# Fitting an antibody to a CdiI immunity protein

An exposed helical tryptophan marks this site on a CdiI immunity protein domain-containing protein from Catenuloplanes. The binder was an antibody Fv, numbered sequentially along each chain. Every structure and binding effect here came from computation rather than measurement.

Target: MDREEMRAHFTERLRTWREEIMTKPDWEAVRDFMGEFVHDWGGEDEFRAELHRAMRPDPWRMGYLLRSFEAFMADPPRDGTLAWLVEGYGNWGVDYGTDEKYIEILGYLLRILREEYAAVEAERQACG

Starting antibody: VH: EVQLVESGGGLVQPGGSLRLSCAASGFSLKSYHMHWVRQAPGKGLEWVAGIIPSSGSTYYADSVKGRFTISADTSKNTAYLQMNSLRAEDTAVYYCARSKGMNFFKIAYWGQGTLVTVSS VL: DIQMTQSPSSLSASVGDRVTITCRASQDISRRLAWYQQKPGKAPKLLISWTQILESGVPSRFSGSGSGTDFTLTISSLQPEDFATYYCQQLLSNPPTFGQGTKVEIK

The predicted pose of the binder on its target:
């Protein structure tokens, strides 16, 4: 495979991967976020650092995640999905858990995600 | 990588004392919940004690309450189990373990254990 | 204290068999249940939490089900590395309590 063929192959792999991300249901995007960033919570500072590190190489992926998370939170389901996301995938124990408590936790996480996304975007604009 | 390395096990006479140590690496001890779980030879798992280092809260099984003390030294990233008034039924492999995330009960990371034998 | 009771205490099976282990809690624990695997001379390994969520790296042949008081661990096609003792644990309240274990042996 020559250099031109290898470059075309890599470009096609990247496009396919982005299409797969964009077709995820909003709840599935939140599930994967909880499993990637929240599952072994070690505090807000560590969480912010992990988000920042993930955003620098691929800010469009994290921007799409942010929009999916926001869409999910605009009309959160009341069928047990929130307990599943927070306690199951996020390993966030909640005494006498209610959907209101789960929404509060997810809202807190979403706020931090927003803040870190804005910070990375500001860094890129300042360089550019 | 999360690692837990227990030490301090050995042979001790009934009524004696022993202090177990659990050296943690790959994470900050103060951010997580720690446990000791024991297993008598040929028997099942029995939770012994737990600690939340950030608050200092400690919890004990009824079988060890008043005799064992769990503690943590976050500056050394090490948890301890002080065992006093040891009995033959305390003979077991003692595992140090860490919870996952914010879930005290989900015991996800385990050391390889240290054997405590209480025998005349 | 919440008592956890496993069944059977032991079983013999061949590679490729479907294996089912049950766990009963003495009170409603909702979906707050974990399963552990332990091989001789080794520490327990967490396989499943919240009744059915597989830990990272756990093969898809493992599955869990149940709610309330009755729970099941299933291995759809037993492999040589699956011969071990399995424990359930309630995740609801102190003290954390385990089932007595189920030993899965080679037939």
């Amino acid at each position: 495979m020559d250099r031109e063929e290898m470059r075309a192959h890599f470009t096609e792999r990247l496009r396919t991967w982005r299409e797969e991300i964009m077709t995820k249901p909003d709840w599935e995007a939140v599930r994967d976020f909880m499993g990637e960033f929240v599952h072994d919570w070690g505090g807000e500072d560590e969480f912010r650092a992990e988000l920042h590190r993930a955003m620098r190489p691929d800010p469009w992926r994290m921007g799409y995640l942010l929009r999916s998370f926001e869409a999910f939170m605009a009309d959160p389901p009341r069928d047990g999905t929130l307990a599943w996301l927070v306690e199951g995938y996020g390993n966030w124990g909640v005494d006498y858990g209610t959907d209101e408590k789960y929404i509060e936790i997810l809202g807190y996480l979403l706020r931090i995600l927003r803040e870190e996304y804005a910070a990375v975007e500001a860094e890129r604009q300042a360089c550019g | 990588e999360v690692q837990l390395v227990e030490s301090g096990g050995g042979l001790v006479q009934p009524g004696g004392s022993l202090r177990l140590s659990c050296a943690a690496s790959g994470f900050s001890l103060k951010s997580y919940h720690m446990h000791w779980v024991r297993q008598a030879p040929g028997k099942g798992l029995e939770w012994v004690a737990g600690i939340i280092p950030s608050s200092g809260s400690t919890y004990y099984a009824d079988s060890v309450k008043g005799r064992f003390t769990i503690s943590a030294d976050t500056s050394k990233n090490t948890a301890y189990l002080q065992m006093n008034s040891l009995r033959a039924e305390d003979t077991a492999v003692y595992y140090c373990a860490r919870s996952k995330g914010m879930n005290f009960f989900k015991i996800a990371y385990w050391g390889q254990g240290t054997l405590v034998t209480v025998s005349s | 204290d919440i008592q956890m009771t496993q069944s059977p205490s032991s079983l013999s099976a061949s590679v490729g068999d479907r294996v089912t282990i049950t766990c009963r809690a003495s009170q409603d624990i909702s979906r707050r249940l974990a399963w552990y695997q332990q091989k001789p001379g080794k520490a327990p390994k967490l396989l499943i939490s919240w009744t059915q969520i597989l830990e990272s790296g756990v093969p898809s042949r493992f599955s869990g089900s149940g709610s309330g008081t009755d729970f099941t661990l299933t291995i759809s096609s037993l492999q040589p590395e699956d011969f071990a003792t399995y424990y359930c644990q309630q995740l609801l309240s102190n003290p954390p309590t385990f089932g007595q274990g189920t030993k899965v042996e080679i037939k």

The light chain met the target's helix around Trp84, while the heavy chain met its loops around Asp40 and Asn91. Each step was compared with the baseline, the best design so far.

## The heavy chain at the target's loops

In step 1, the model suggested that leucine in place of heavy Tyr32 left affinity far lower. Tyrosine had hydrogen-bonded to the backbone of target Asp40 and rested against Asp40, Trp41 and Gly42. Leucine offers neither a hydroxyl nor a flat ring, which may explain why the variant could not be placed reliably.

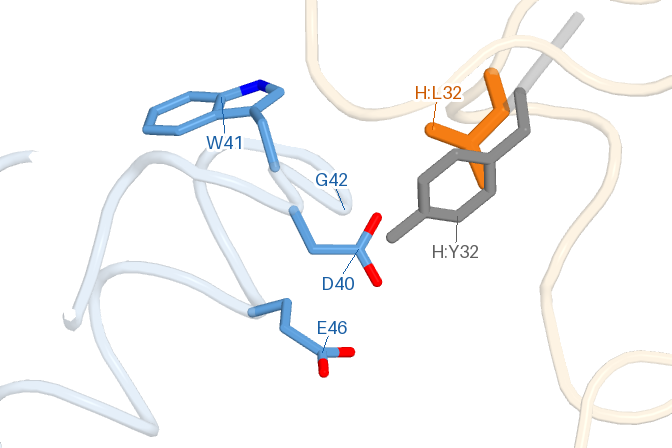
Leucine (orange) in place of heavy Tyr32 (gray), with target Asp40, Trp41 and Gly42 (blue). In every panel, a dashed line is a polar contact in that particular model; the description keeps to bonds found in a majority of the models.

Once lysine was introduced in place of heavy Met102 in step 2, the predicted interaction strengthened, setting a new baseline. Both residues lay against target Trp41 and Trp92 and made backbone hydrogen bonds with Asn91 and Gly93. A positive charge might suit this acidic target, but the unchanged contacts did not explain the gain.

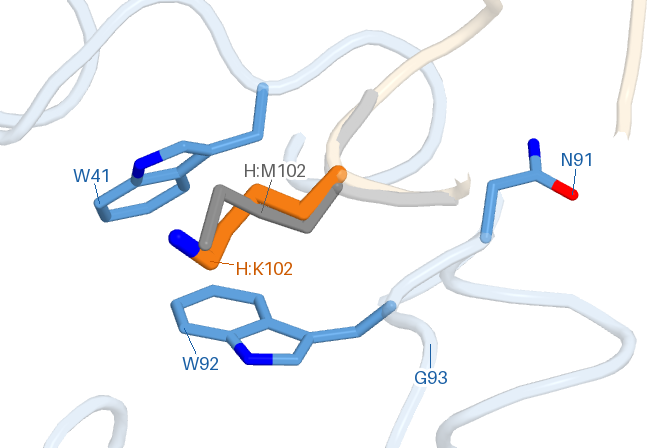
Lysine in place of heavy Met102 near target Trp41 and Trp92, with the old binder laid onto the new pose.

## The Trp84 helix and neighbouring loops

For step 3, phenylalanine in place of light Ile53, the prediction was that binding fell sharply. Isoleucine had touched target Trp84, Gly88 and Tyr89. Phenylalanine reached only the latter two, and light Trp50 lost target Ala83, suggesting that the larger ring fitted this helix poorly.

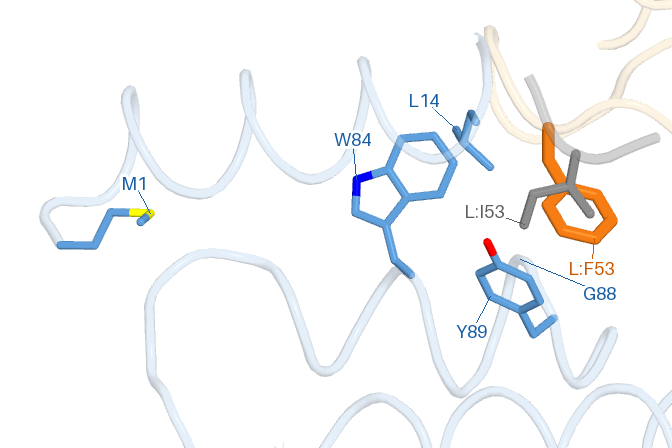
Phenylalanine in place of light Ile53, with target Trp84, Gly88 and Tyr89.

Step 4 put asparagine in place of light Arg31 and leucine in place of light Trp50, and modelled affinity declined. Neither residue at 31 held a steady contact here. Tryptophan had covered target Ala83, Trp84, Glu87 and Gly88, whereas leucine kept only Glu87 and Gly88. Heavy Lys100 gained contact with target Asn91, and heavy Tyr109 a hydrogen bond to Asp40. Reduced helix coverage was a plausible cause, though this step could not separate the mutations.

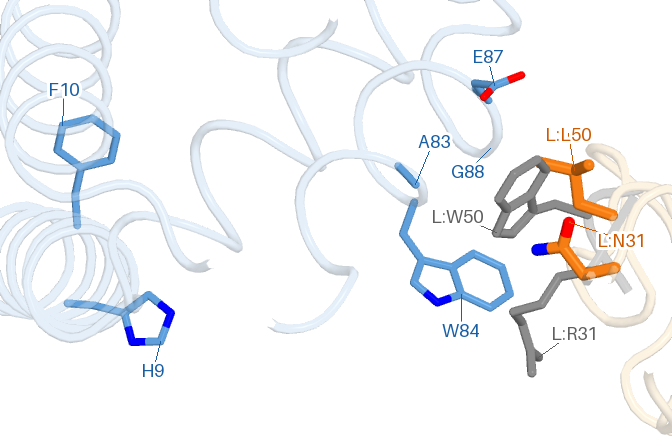
Leucine in place of light Trp50 and asparagine in place of light Arg31, with target Ala83, Trp84, Glu87 and Gly88.

When step 5 introduced alanine in place of heavy Ser99 and methionine in place of heavy Lys102, the computed interaction remained about the same, and the baseline stood. Residue 99 only grazed target Asp40 either way, and methionine kept all of lysine's contacts. Alanine may have offset the return to methionine, or lysine's advantage may have been modest.

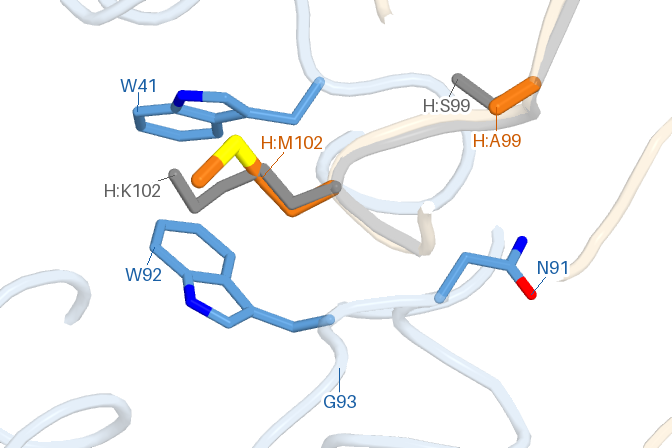
Methionine in place of heavy Lys102 and alanine in place of heavy Ser99, with target Trp41 and Trp92.

The call for step 6, arginine in place of light Ile53, was a steep drop in predicted binding. No dependable pose emerged. A long, charged side chain probably suited the patch of target Trp84, Gly88 and Tyr89 less well than compact, nonpolar isoleucine.

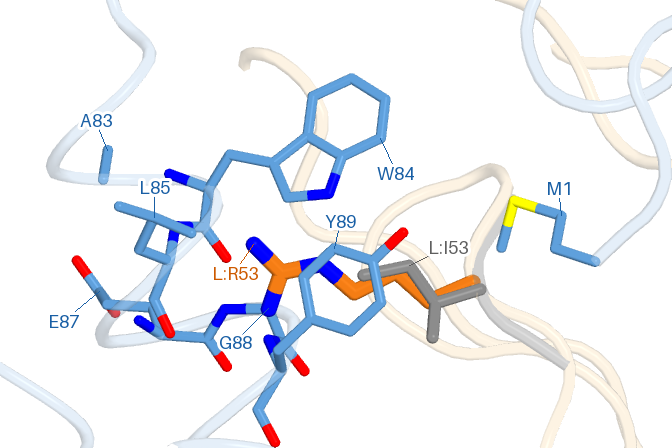
Arginine in place of light Ile53 near target Trp84, Gly88 and Tyr89, with the variant laid onto the earlier pose.

In step 7, the model indicated that histidine in place of light Arg32 left affinity much lower, again with an uncertain pose. Arginine had formed a salt bridge with target Glu87. Histidine, shorter and mostly neutral, was unlikely to reproduce it.

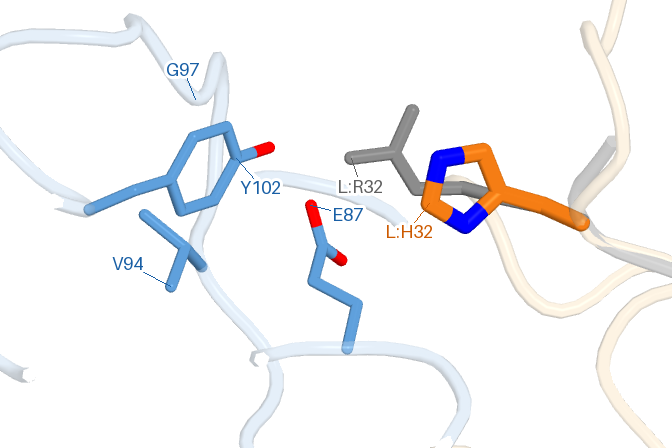
Histidine in place of light Arg32, with target Glu87 and Val94.

## CDR-H3 and its surroundings

Once threonine went in place of heavy Gly101 in step 8, the predicted interaction weakened greatly. Glycine's backbone had hydrogen-bonded to target Asp40. Threonine instead pressed against Asp40 and Trp41 and bonded to the Trp41 backbone. Heavy Lys106 gained bonds to the backbones of target Glu87 and Gly88, but heavy Lys100 traded target His39 and Asp40 for Asn91, and heavy Lys102 lost its backbone bond to Asn91. The added side chain apparently displaced the loop, so new contacts came at the expense of established ones.

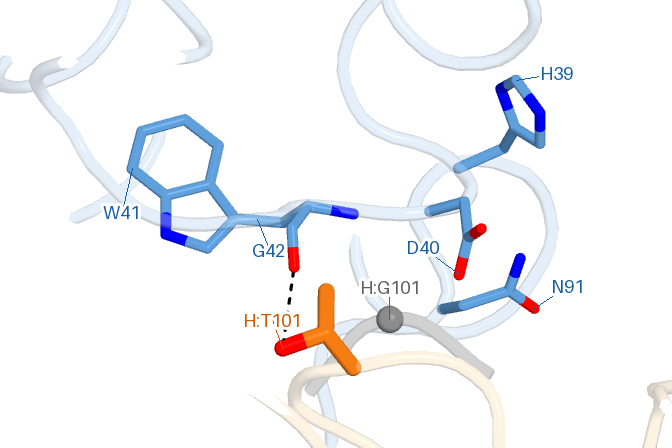
Threonine in place of heavy Gly101, with target His39, Asp40, Trp41 and Asn91.

For step 9, arginine in place of heavy Phe105 with aspartate in place of light Leu92, the forecast was that binding rose, and both entered the baseline. Neither original residue had steadily touched the target. Arginine formed a salt bridge with target Asp95, which the new aspartate merely brushed, while heavy Asn103 stopped resting against target Asn91. The charge pair was a likely contributor, but neither mutation was tested alone.

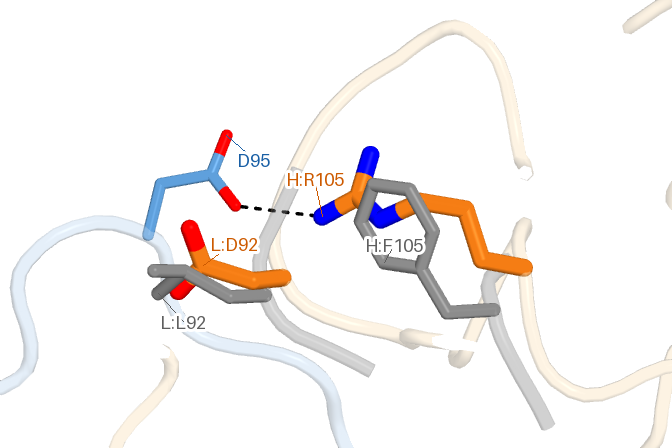
Arginine in place of heavy Phe105 and aspartate in place of light Leu92, with target Asp95.

## CDR-L2 and CDR-H2

In step 10, the model suggested that proline in place of light Ile53 lowered affinity. Proline kept target Trp84 but lost Gly88 and Tyr89, and heavy Asn103 lost its backbone bond to target Asn91. Like phenylalanine, proline covered only part of isoleucine's patch, implying that shape mattered as well as hydrophobicity.

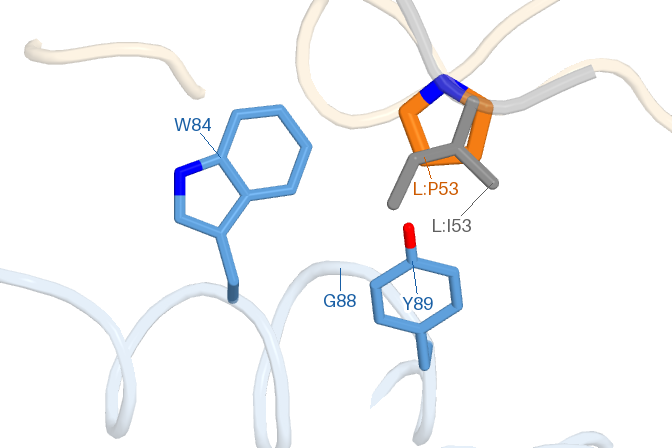
Proline in place of light Ile53, with target Trp84, Gly88 and Tyr89.

With aspartate in place of heavy Ser55 in step 11, the computed interaction grew stronger, and this mutation joined the baseline. Neither residue made a steady contact with the target, so the contacts offered no explanation.

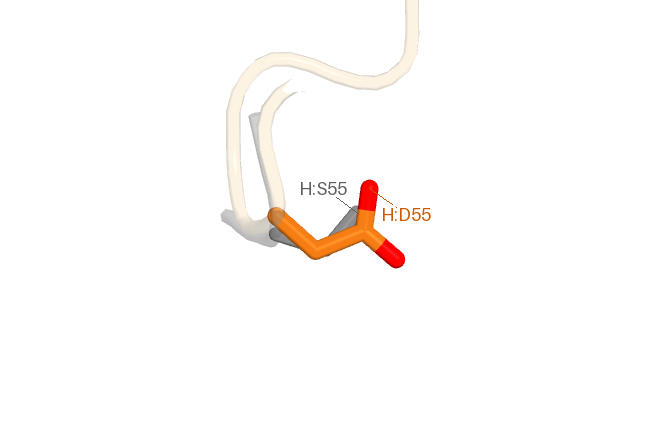
Aspartate in place of heavy Ser55, with no target residue close enough to draw.

The call for step 12, leucine in place of light Trp50 alone, was that predicted binding fell a long way. Leucine retained target Trp84 and Gly88 but lost Ala83 and Glu87. As in step 4, it covered only part of the helix face, supporting a need for tryptophan's broad ring.

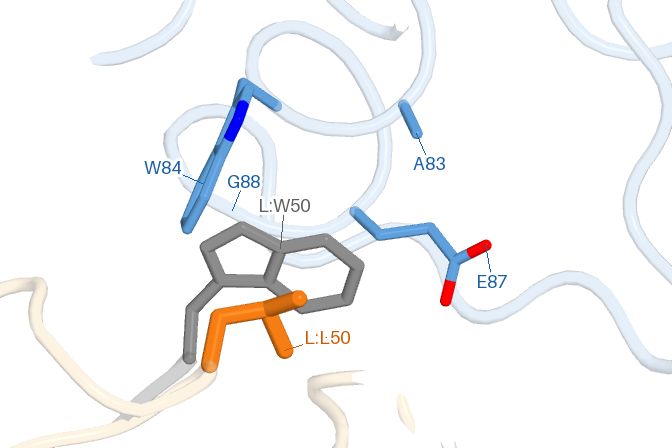
Leucine in place of light Trp50, with target Ala83, Trp84, Glu87 and Gly88.

## Around the target's Asn91 and Asp40

Step 13 combined leucine in place of heavy Asn103 with tyrosine in place of light Arg32, and modelled affinity was far lower. Leucine kept the backbone bond to target Asn91 but leaned on that residue instead of Gly93. Arginine had made a salt bridge with target Glu87 and a hydrogen bond to the Val94 backbone; tyrosine only touched and hydrogen-bonded to Glu87. Heavy Arg105 also lost its bridge to target Asp95. Losing both charge pairs probably mattered, though either mutation could have contributed.

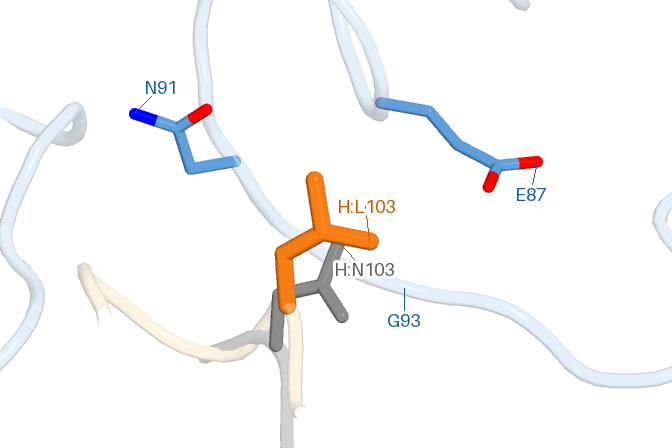
Leucine in place of heavy Asn103, with target Glu87, Asn91 and Gly93.

Once tyrosine was introduced in place of heavy Gly101 in step 14, the predicted interaction weakened severely, and no reliable pose was found. Together with the threonine result, this suggested little room for a side chain where glycine's backbone met target Asp40.

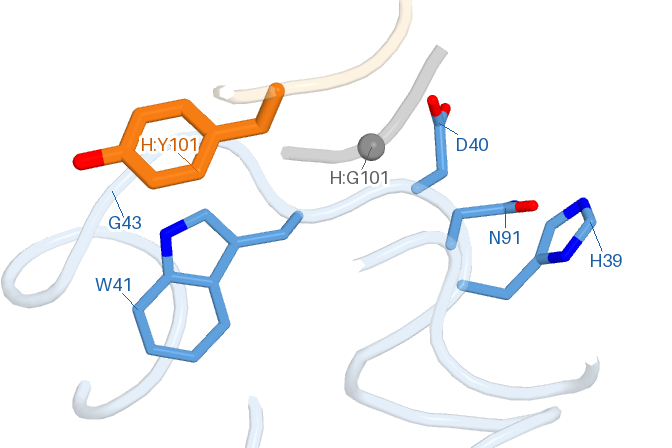
Tyrosine in place of heavy Gly101, with target His39, Asp40 and Trp41.

For step 15, asparagine in place of both heavy Lys100 and heavy Lys102, the prediction was that binding went down. Lys100 had lain against target His39 and Asp40, whereas asparagine only skimmed these and Asn91. Position 102 kept its contacts, but heavy Gly101 and Asn103 lost their backbone bonds to target Asp40 and Asn91, respectively. Shorter, neutral side chains may have seated the loop less well, although their separate effects were unresolved.

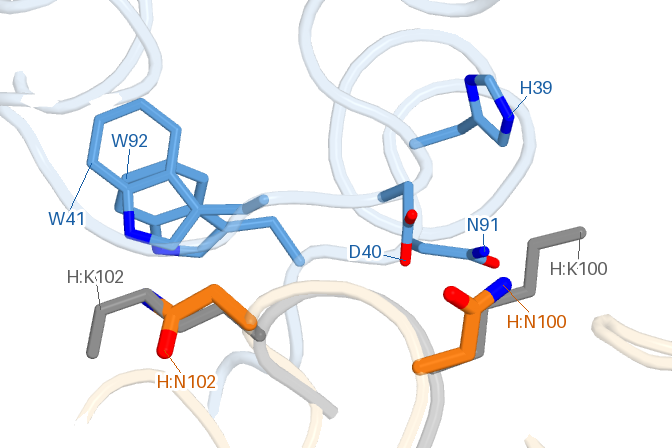
Asparagine in place of heavy Lys100 and Lys102, with target His39, Asp40, Trp41 and Trp92.

## The interface as a whole

The best design was the baseline from step 11, carrying heavy Asp55, Lys102 and Arg105 and light Asp92. It was predicted to bind far better than the starting antibody, with a confidently modelled interface.

Final antibody: VH: EVQLVESGGGLVQPGGSLRLSCAASGFSLKSYHMHWVRQAPGKGLEWVAGIIPSDGSTYYADSVKGRFTISADTSKNTAYLQMNSLRAEDTAVYYCARSKGKNFRKIAYWGQGTLVTVSS VL: DIQMTQSPSSLSASVGDRVTITCRASQDISRRLAWYQQKPGKAPKLLISWTQILESGVPSRFSGSGSGTDFTLTISSLQPEDFATYYCQQLDSNPPTFGQGTKVEIK

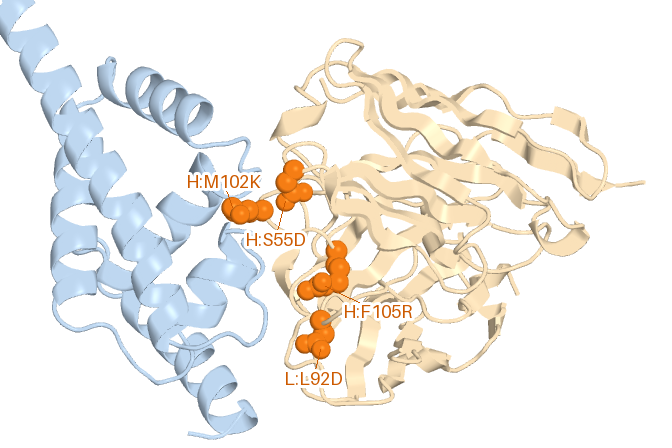
The final complex, with the target pale blue, the binder pale orange and side chains differing from the start as orange spheres.

On the target's Trp84 helix, the predictions favored a broad tryptophan at light 50, a compact isoleucine at light 53 and an arginine at light 32 facing Glu87. At the target's Asp40 loop, they favored tyrosine at heavy 32 and glycine at heavy 101, alongside the untested salt bridge from heavy Arg98. Lysine at heavy 102, or perhaps methionine, suited target Trp41 and Trp92. Lysine at heavy 100, arginine at heavy 105 facing target Asp95, and aspartate at light 92 had support only from paired mutations, while aspartate at heavy 55 was favored without a clear reason.

The predictions argued against adding a side chain at heavy 101, shrinking the aromatics at heavy 32 or light 50, reshaping light 53, or removing the positive charge at light 32.